A lone tryptophan sits among the leucines, phenylalanines and scattered charges of a mostly helical site on FliH, a flagellar assembly protein from Desulfovibrionaceae. Facing it is a three-helix minibinder of 63 residues.

Target sequence: MSSSSPPGGGIPSATGRVVMGMGSAGPQETTVAEIEARRTPFPFERMEAEFWERTRAKAQDMAKEIIAQAMAEAERLRAAAREEGLAQGTAQAQTQFETHVAEMSKAFGETLAAIQGDRKTLWDGYRQDFVALVRLALEKSFGILLGDSRQEILASLLDEALDLIDSRTELAVIVHPEDMPMMEELLTRAAHSRQGLERWHVRGDAALLPGGVRLESRDGMVDNTVNSRFAEVSRIFDQLSVRPEADGEAAGDVHGA

Starting binder: SFFDEDEKPIIGKAIDRLEPIFNHLGGNNPKAKESYEELIEILEAAENGDDDFFEMLFDFLER

Co-folded model of the target and the binder:
């Protein structure tokens, strides 16, 4: 017997309730009610009135304490319910995501099993998904870095690239459009300290990731872009997706090093 | 395991190539370093045949 389906659409309710203290409504209640109904002013009644006033004051103090304890207990129950509700909501969200991930993993494995003689093309697609996810994760990690240190990174990559290229001819400096103003400032500073850096222009290319730079001159090109560094890692992972060819000569990308 | 014994060294090669790139661009940022180290743990799980690496990768990306 499995009861994995709770009633749908219901608002979660705290089933814990403050249980009221009971009045003694039993066989002895009649005695107290009869005494209160007799309000004749005798000498005994004046003494009785003083007794009842003291008793009432004590009862009020006890009621205040009981109410205070009930309010404190209610607040503890509310805090516990809030904490449990948040924990339950977080656990449900984690469980739902873990379930979706497990379902995807199972579907992935069943697809592979059903196509087991079939094949490299489908298998390569799953490997491509892995590579795409890793690339996204790398970009996420670098996004944190670029948010804090973009100018220092651009300056470092520019200096590295300038060391590798002949800047005597006119130099095209290609960056993401958002980085163009910063790169203009960096190049103006570099021109004050570097011989031969006299003619340059900055050009935007929206296909580049922010934080990288590419230099082009008449005699050469230096690619110091984030795109090319991720592409190097991606090419290594691409060996998983088709068939690992141990022939490195076809990948003669000079600027990927 | 998801990767064959011939394929696991390719993952290891990619891990080795990542370290100099990260150290050159981002090795001093504590948040970036923490994120990178977590990603490397996921890739190492994949290299070692741990079946949970996709779940770890999705969890990393969701945060």
């Amino acid at each position: 017997m499995s009861s994995s389906s709770p009633p749908g659409g219901g608002i979660p309710s705290a089933t814990g309730r403050v249980v009221m203290g009971m009045g003694s409504a039993g066989p002895q209640e009649t005695t107290v009610a009869e005494i209160e109904a007799r309000r004749t002013p005798f000498p005994f009644e004046r003494m009785e009135a003083e007794f009842w006033e003291r008793t009432r004051a004590k009862a009020q103090d006890m009621a205040k304490e009981i109410i205070a304890q009930a309010m404190a207990e209610a607040e503890r129950l509310r805090a516990a319910a809030r904490e449990e509700g948040l924990a339950q909501g977080t656990a449900q969200a984690q469980t739902q995501f873990e379930t979706h991930v497990a379902e995807m993993s199972k579907a992935f494995g069943e697809t592979l099993a059903a196509i087991q003689g079939d094949r490299k093309t489908l298998w390569d697609g799953y490997r491509q998904d892995f590579v795409a996810l890793v690339r996204l994760a790398l970009e996420k990690s670098f996004g944190i870095l670029l948010g804090d240190s973009r100018q220092e990174i651009l300056a470092s990559l520019l200096d590295e690239a300038l060391d590798l290229i002949d800047s005597r001819t006119e130099l095209a400096v290609i960056v993401h459009p958002e980085d163009m103003p910063m790169m203009e400032e960096l190049l103006t500073r570099a021109a004050h300290s570097r011989q031969g850096l006299e003619r340059w222009h900055v050009r935007g290319d929206a296909a580049l990731l922010p934080g990288g730079v590419r230099l082009e001159s008449r005699d050469g090109m230096v690619d110091n872009t984030v795109n090319s560094r991720f592409a190097e890692v991606s090419r290594i992972f691409d060996q998983l997706s088709v068939r690992p060819e141990a022939d490195g000569e076809a990948a003669g990308d000079v600027h990927g090093a | 395991s998801f990767f064959d014994e011939d394929e696991k060294p390719i993952i290891g090669k990619a891990i080795d190539r990542l370290e100099p790139i990260f150290n050159h661009l981002g090795g001093n940022n504590p948040k970036a370093k923490e994120s990178y180290e977590e990603l490397i743990e996921i890739l190492e799980a994949a290299e070692n045949g741990d079946d949970d690496f996709f779940e770890m990768l999705f969890d990393f990306l969701e945060r």

All structures here are predicted, and every change in binding is a computer model's judgment of them, not a measurement. Each variant is built on the running best and compared with it. Swaps are always in the binder, and residues numbered above 63 always belong to the target.

## Variant 1: F2D+I11Y

The binder's F2, in the opening loop, rests on that tryptophan, W123, and on Y126, while I11 in helix 1 grazes L240. The predicted affinity of F2D+I11Y comes out far behind the starting design.

No reliable pose emerges. Aspartate may be a poor partner for two aromatic rings, or tyrosine too bulky at position 11.

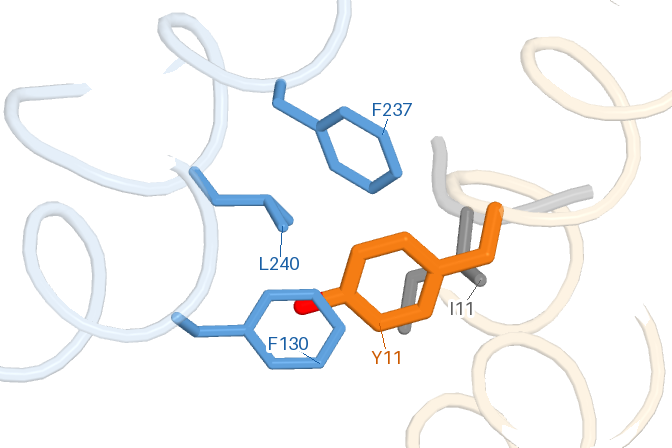
I11Y laid onto the earlier pose near F130, F237 and L240, with the old side chain gray, the new one orange and the target's residues blue. Only one of the repeated predictions is pictured each time, with dashes for its possible hydrogen bonds; the description keeps to bonds found in a majority of the models.

## Variant 2: E7Q+F60M

In helix 1, E7 forms a salt bridge with the target's R127 and touches L240. In helix 3, F60 lies against A137 and hydrogen-bonds to K140 through the backbone. Under E7Q+F60M, the modelled interface becomes neither stronger nor weaker.

The pose shifts, but Q7 hydrogen-bonds to R127 and M60 keeps both of the phenylalanine's contacts. Neither the charge nor the ring seems essential.

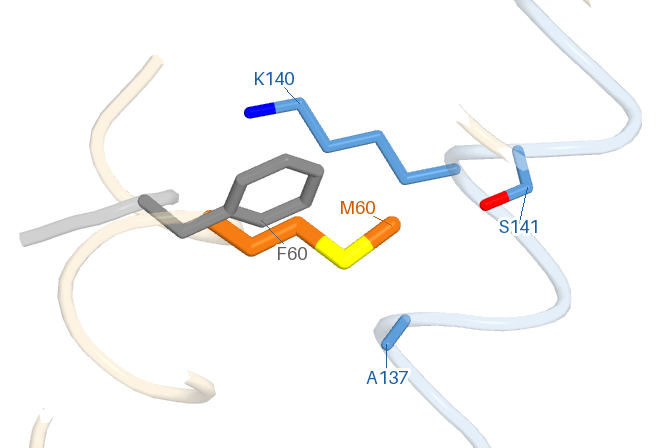
F60M beside the target's A137, K140 and S141.

## Variant 3: F53I+F58Q

Both phenylalanines belong to helix 3, where F53 meets the target's F130 and F58 meets L133. For binding, F53I+F58Q is predicted to leave the binder on par with the running best.

I53 still covers F130, so an aliphatic side chain appears to suffice. Q58 leaves L133 and only brushes S105 and G109, perhaps at little cost because the binder's F54, L57 and L61 also cover that leucine.

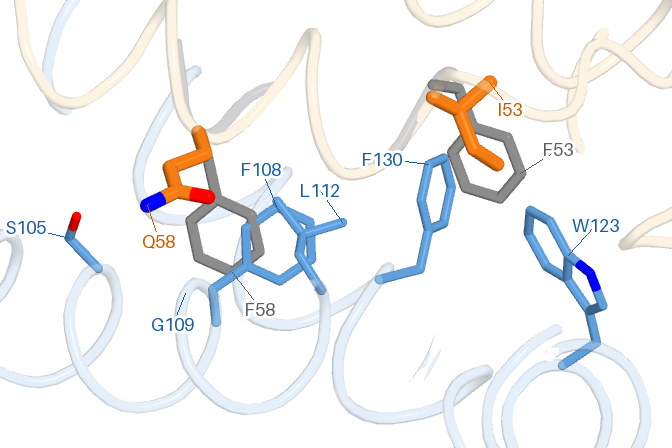
F53I and F58Q, with the old binder laid onto the new pose, near the target's S105, G109 and F130.

## Variant 4: L57K+F58A

L57, in the middle of helix 3, sits against the target's F130 and L133, sharing the latter with F58. Set against the running best, the computed affinity of L57K+F58A falls far behind.

The model cannot place this binder with confidence. Since position 58 has already tolerated losing its ring, suspicion falls on K57, which would push a charge into a hydrophobic patch.

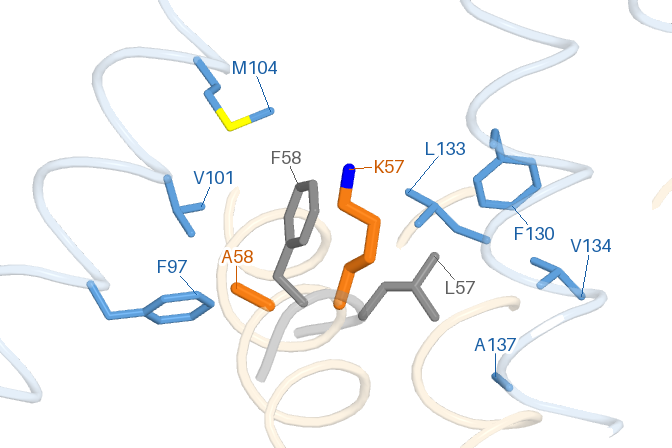
L57K and F58A laid onto the earlier pose, near the target's F130, L133 and V134.

## Variant 5: E7Q+R17K

E7 pairs with the target's R127. Further along helix 1, R17 pairs with E232 and leans on I236. With E7Q+R17K, the interface is expected to stay about as strong as before.

Q7 again hydrogen-bonds to R127, and K17 keeps both the salt bridge and the packing. A positive charge on a long stalk seems to serve in either form.

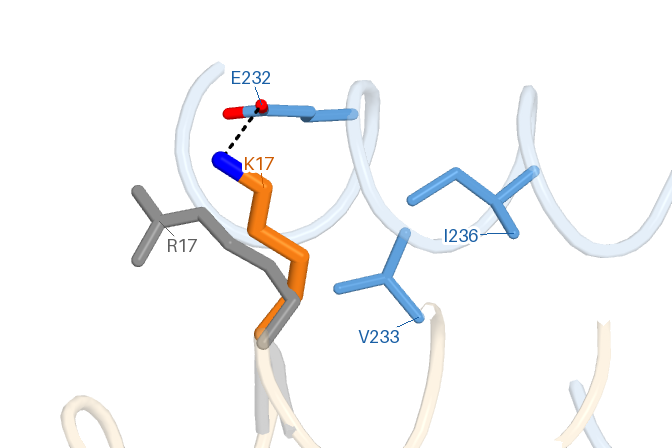
R17K, with the old binder laid onto the new pose, beside the target's E232, V233 and I236.

## Variant 6: A14E+E62M

The small A14 of helix 1 nestles against the target's I236 and F237, while E62 in helix 3 hardly reaches K140. In binding terms, A14E+E62M is predicted to make the binder far inferior to the running best.

Its placement becomes uncertain. A14E is the likelier cause, because it forces a longer, charged side chain into a hydrophobic spot that a methyl group already reaches.

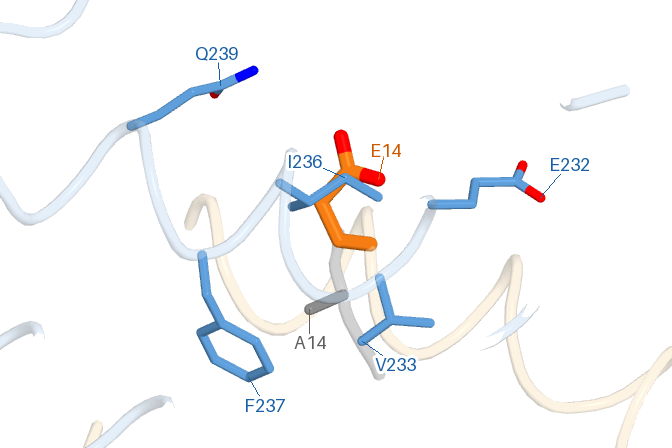
A14E laid onto the earlier pose, near the target's V233, I236 and F237.

## Variant 7: N29W+A32W

N29, in the loop after helix 1, and A32, in helix 2, both touch the target's L145. The modelled affinity of N29W+A32W trails the running best by a wide margin.

No dependable complex is found. Tryptophan can suit a leucine, but two of them replacing small neighbors probably overcrowd this corner.

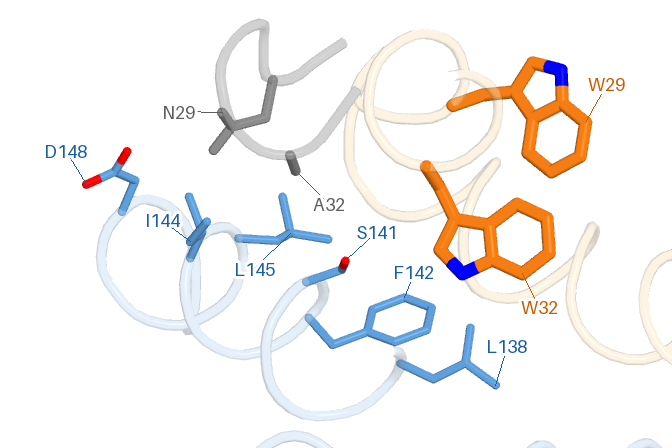
N29W and A32W laid onto the earlier pose, around the target's I144, L145 and D148.

## Variant 8: F3E+F60N

The binder's loop residue F3 contacts F130 and L240, and F60 covers A137. Under F3E+F60N, the predicted interface becomes much weaker.

The binding mode is left unresolved. Both swaps put polar groups against nonpolar surface, so either could be responsible.

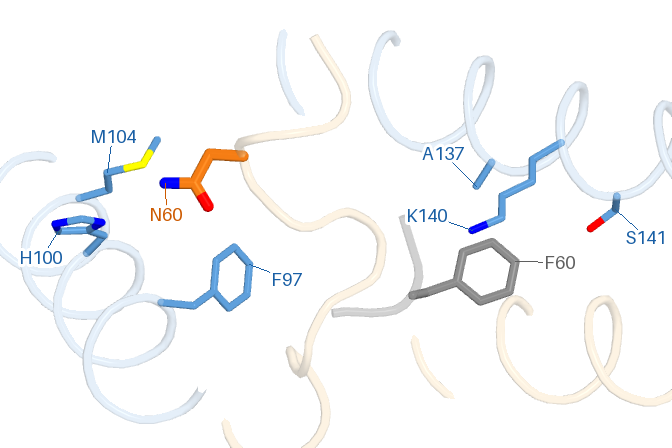
F60N laid onto the earlier pose, near the target's A137, K140 and S141.

## Variant 9: E7F+L25R

E7 holds its salt bridge to the target's R127, and L25, late in helix 1, lies on F142 and L157. E7F+L25R is computed to leave the binder far inferior to the running best at binding FliH.

There is no trustworthy pose to inspect. Phenylalanine cannot make the polar link that glutamate and glutamine offer R127, and arginine brings charge to a greasy patch. Both may contribute.

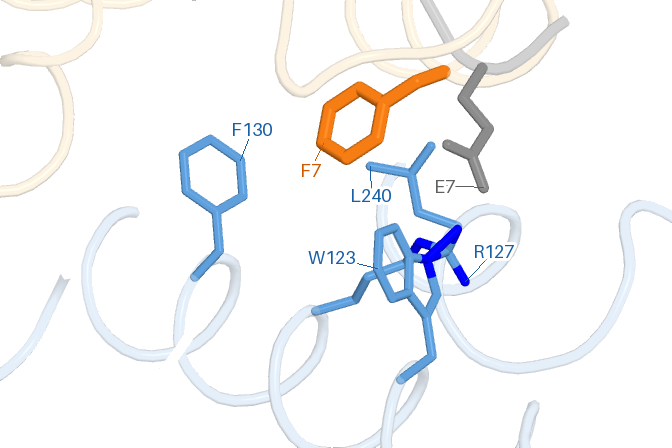
E7F laid onto the earlier pose, among the target's W123, R127, F130 and L240.

## Variant 10: H24E+K31R

H24 in helix 1 hydrogen-bonds to the target's E160, and K31 in helix 2 makes only glancing contact with I144. The predicted affinity of H24E+K31R comes out far ahead, and this variant becomes the running best.

E24 forms a salt bridge with R229, despite sitting near the like charge of E160. R31 lies along I144 and forms another with D148. Elsewhere, the binder's I21 reaches F142. The two new ion pairs plausibly explain the gain, though their shares cannot be separated.

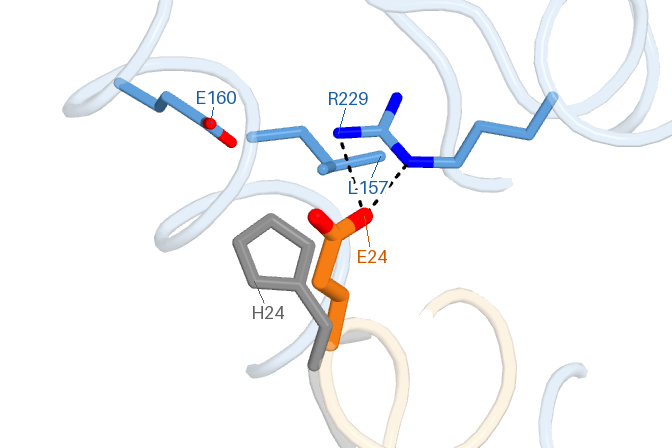
H24E beside the target's L157, E160 and R229.

## Variant 11: F3N+L57A

The binder's F3 and L57 both contact F130, with F3 also touching L240 and L57 touching L133. Under F3N+L57A, the interface is expected to weaken sharply.

The model settles on no clear arrangement. Both swaps strip hydrophobic cover from F130, which may explain the loss. This echoes L57K and F3E, although each of those also came with a second swap.

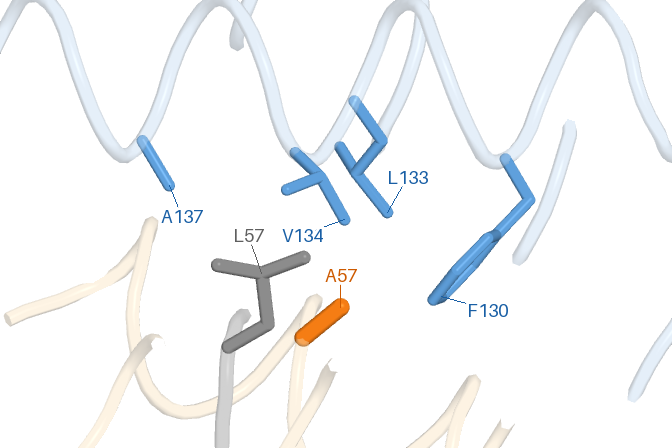
L57A facing the target's F130, L133, V134 and A137.

## Variant 12: I10L+Y36F

I10 in helix 1 touches the target's I236, Q239 and L240. Y36 in helix 2 rests on F142 and has a backbone hydrogen bond to S141. For binding, I10L+Y36F is predicted to make the binder superior, so both swaps carry forward.

F36 now packs against S141, F142 and L145, while L10 keeps only L240. The binder's K13 gains a salt bridge with E232, though A14 loses touch with F237. Shedding the hydroxyl may let the ring at 36 settle into nonpolar surroundings, but I10L could contribute too.

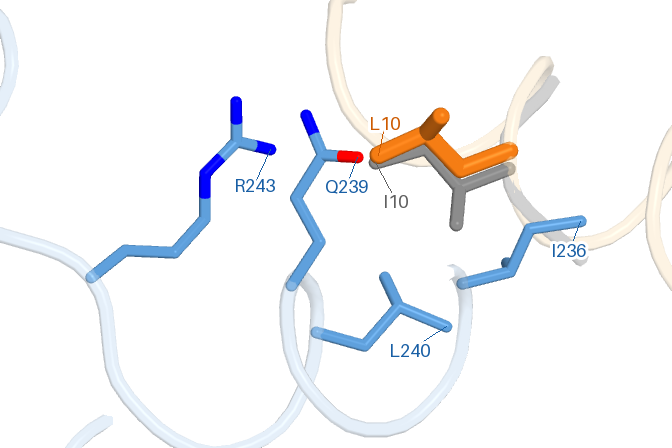
I10L near the target's I236, Q239 and L240.

## Variant 13: F2P+G26A

The binder's F2 now spans W123, Y126 and F130, while G26 at the end of helix 1 skims L145. The computed affinity of F2P+G26A comes out even with the running best.

P2 keeps W123 and Y126, and A26 remains peripheral. Proline's small nonpolar ring seems an adequate partner for those aromatics. If position 2 contributed to the loss in variant 1, aspartate's charge is a likelier reason than the missing phenyl ring.

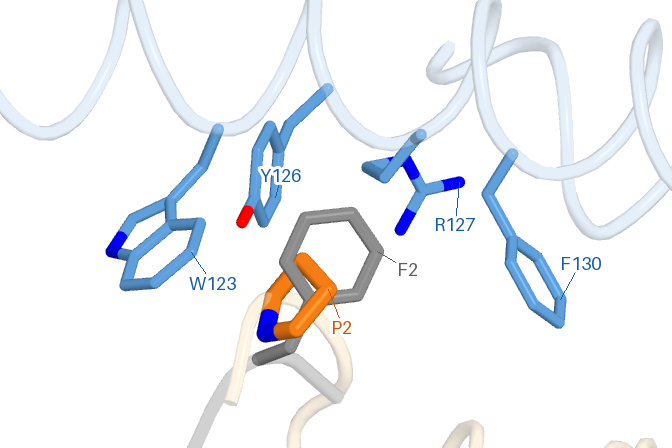
F2P beside the target's W123, Y126 and F130.

## Variant 14: L25K+R63M

L25 sits on the target's F142, and the binder's terminal R63 is only just within reach of K140. Under L25K+R63M, the modelled interface becomes weaker.

K25 leaves F142 for faint contact with E152 and S156. The pose shifts, and the binder's F36 loses S141, F142 and L145. M63 stays as marginal as the arginine, so the likely culprit is the charge at 25, consistent with the L25R variant.

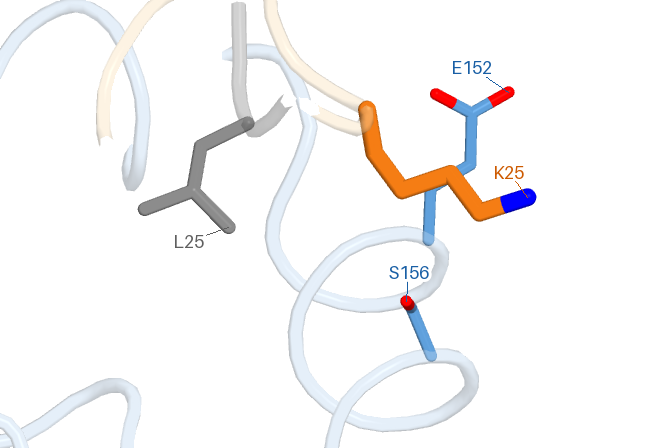
L25K, with the old binder laid onto the new pose, near the target's E152 and S156.

## Variant 15: E24K+F60Y

The binder's E24 pairs with R229 while lying close to E160, and F60 contacts A137 and K140. As a partner for FliH, E24K+F60Y is predicted to be inferior to the running best.

K24 reverses the arrangement, pairing with E160 and meeting a like charge in R229. Y60 keeps the old contacts and adds packing against K140, while the binder's S35 loses a hydrogen bond to S141. This suggests that R229 is the better partner for position 24, though the tyrosine may share the blame.

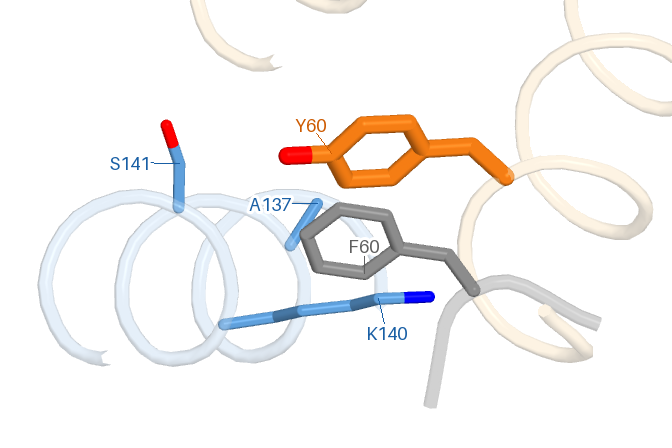
F60Y beside the target's A137, K140 and S141.

## Variant 16: F3I+L25F

In the running best, F3 touches the target's F130 and L240, and L25 touches F142. The predicted affinity of F3I+L25F comes out ahead, and both swaps are kept.

F25 reaches F142, L145, I153, L157 and R229. I3 trades its old partners for W123, and nearby the binder's F2 gains L122 but loses F130, while E7 gains a hydrogen bond to W123. Fuller packing around F25 is an attractive explanation, but the rearranged loop may also help.

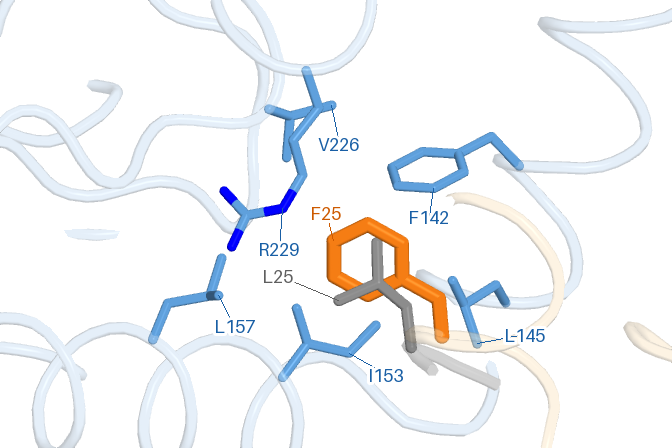
L25F among the target's F142, L145, I153, L157 and R229.

## What the predictions favor

The best design overall carries F3I+I10L+H24E+L25F+K31R+Y36F. Its interface is confidently modelled, and it is predicted to bind far better than the start.

Final binder: SFIDEDEKPLIGKAIDRLEPIFNEFGGNNPRAKESFEELIEILEAAENGDDDFFEMLFDFLER

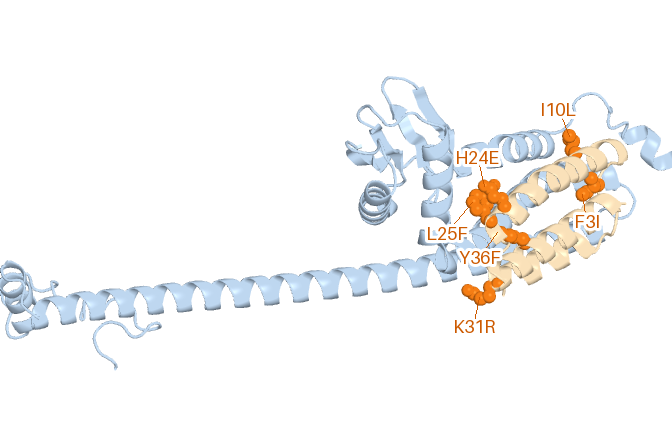
The whole final complex, with the target pale blue, the binder pale orange and the side chains that differ from the start as orange spheres.

Because the swaps came in pairs, lessons about single positions are inferences. The predictions favor a broad hydrophobic face. Phenylalanines at binder positions 25 and 36 cover the target's F142 and L145. Leucine at 57, flanked by nonpolar residues at 53, 54 and 61, covers F130 and L133. Alanine at 14 fits against I236, and nonpolar residues at 2 and 3 suit W123. Positions 2, 53, 58 and 60 appear able to do without an aromatic ring.

Around that face, the model favors matched polar partners: glutamate at binder position 24 for R229, arginine at 31 for D148, arginine or lysine at 17 for E232, and glutamate or glutamine at 7 for R127. It argues against charge at 14, 25 or 57, polar residues at 3, shrinking 57 to alanine, a positive charge at 24, and tryptophans at both 29 and 32.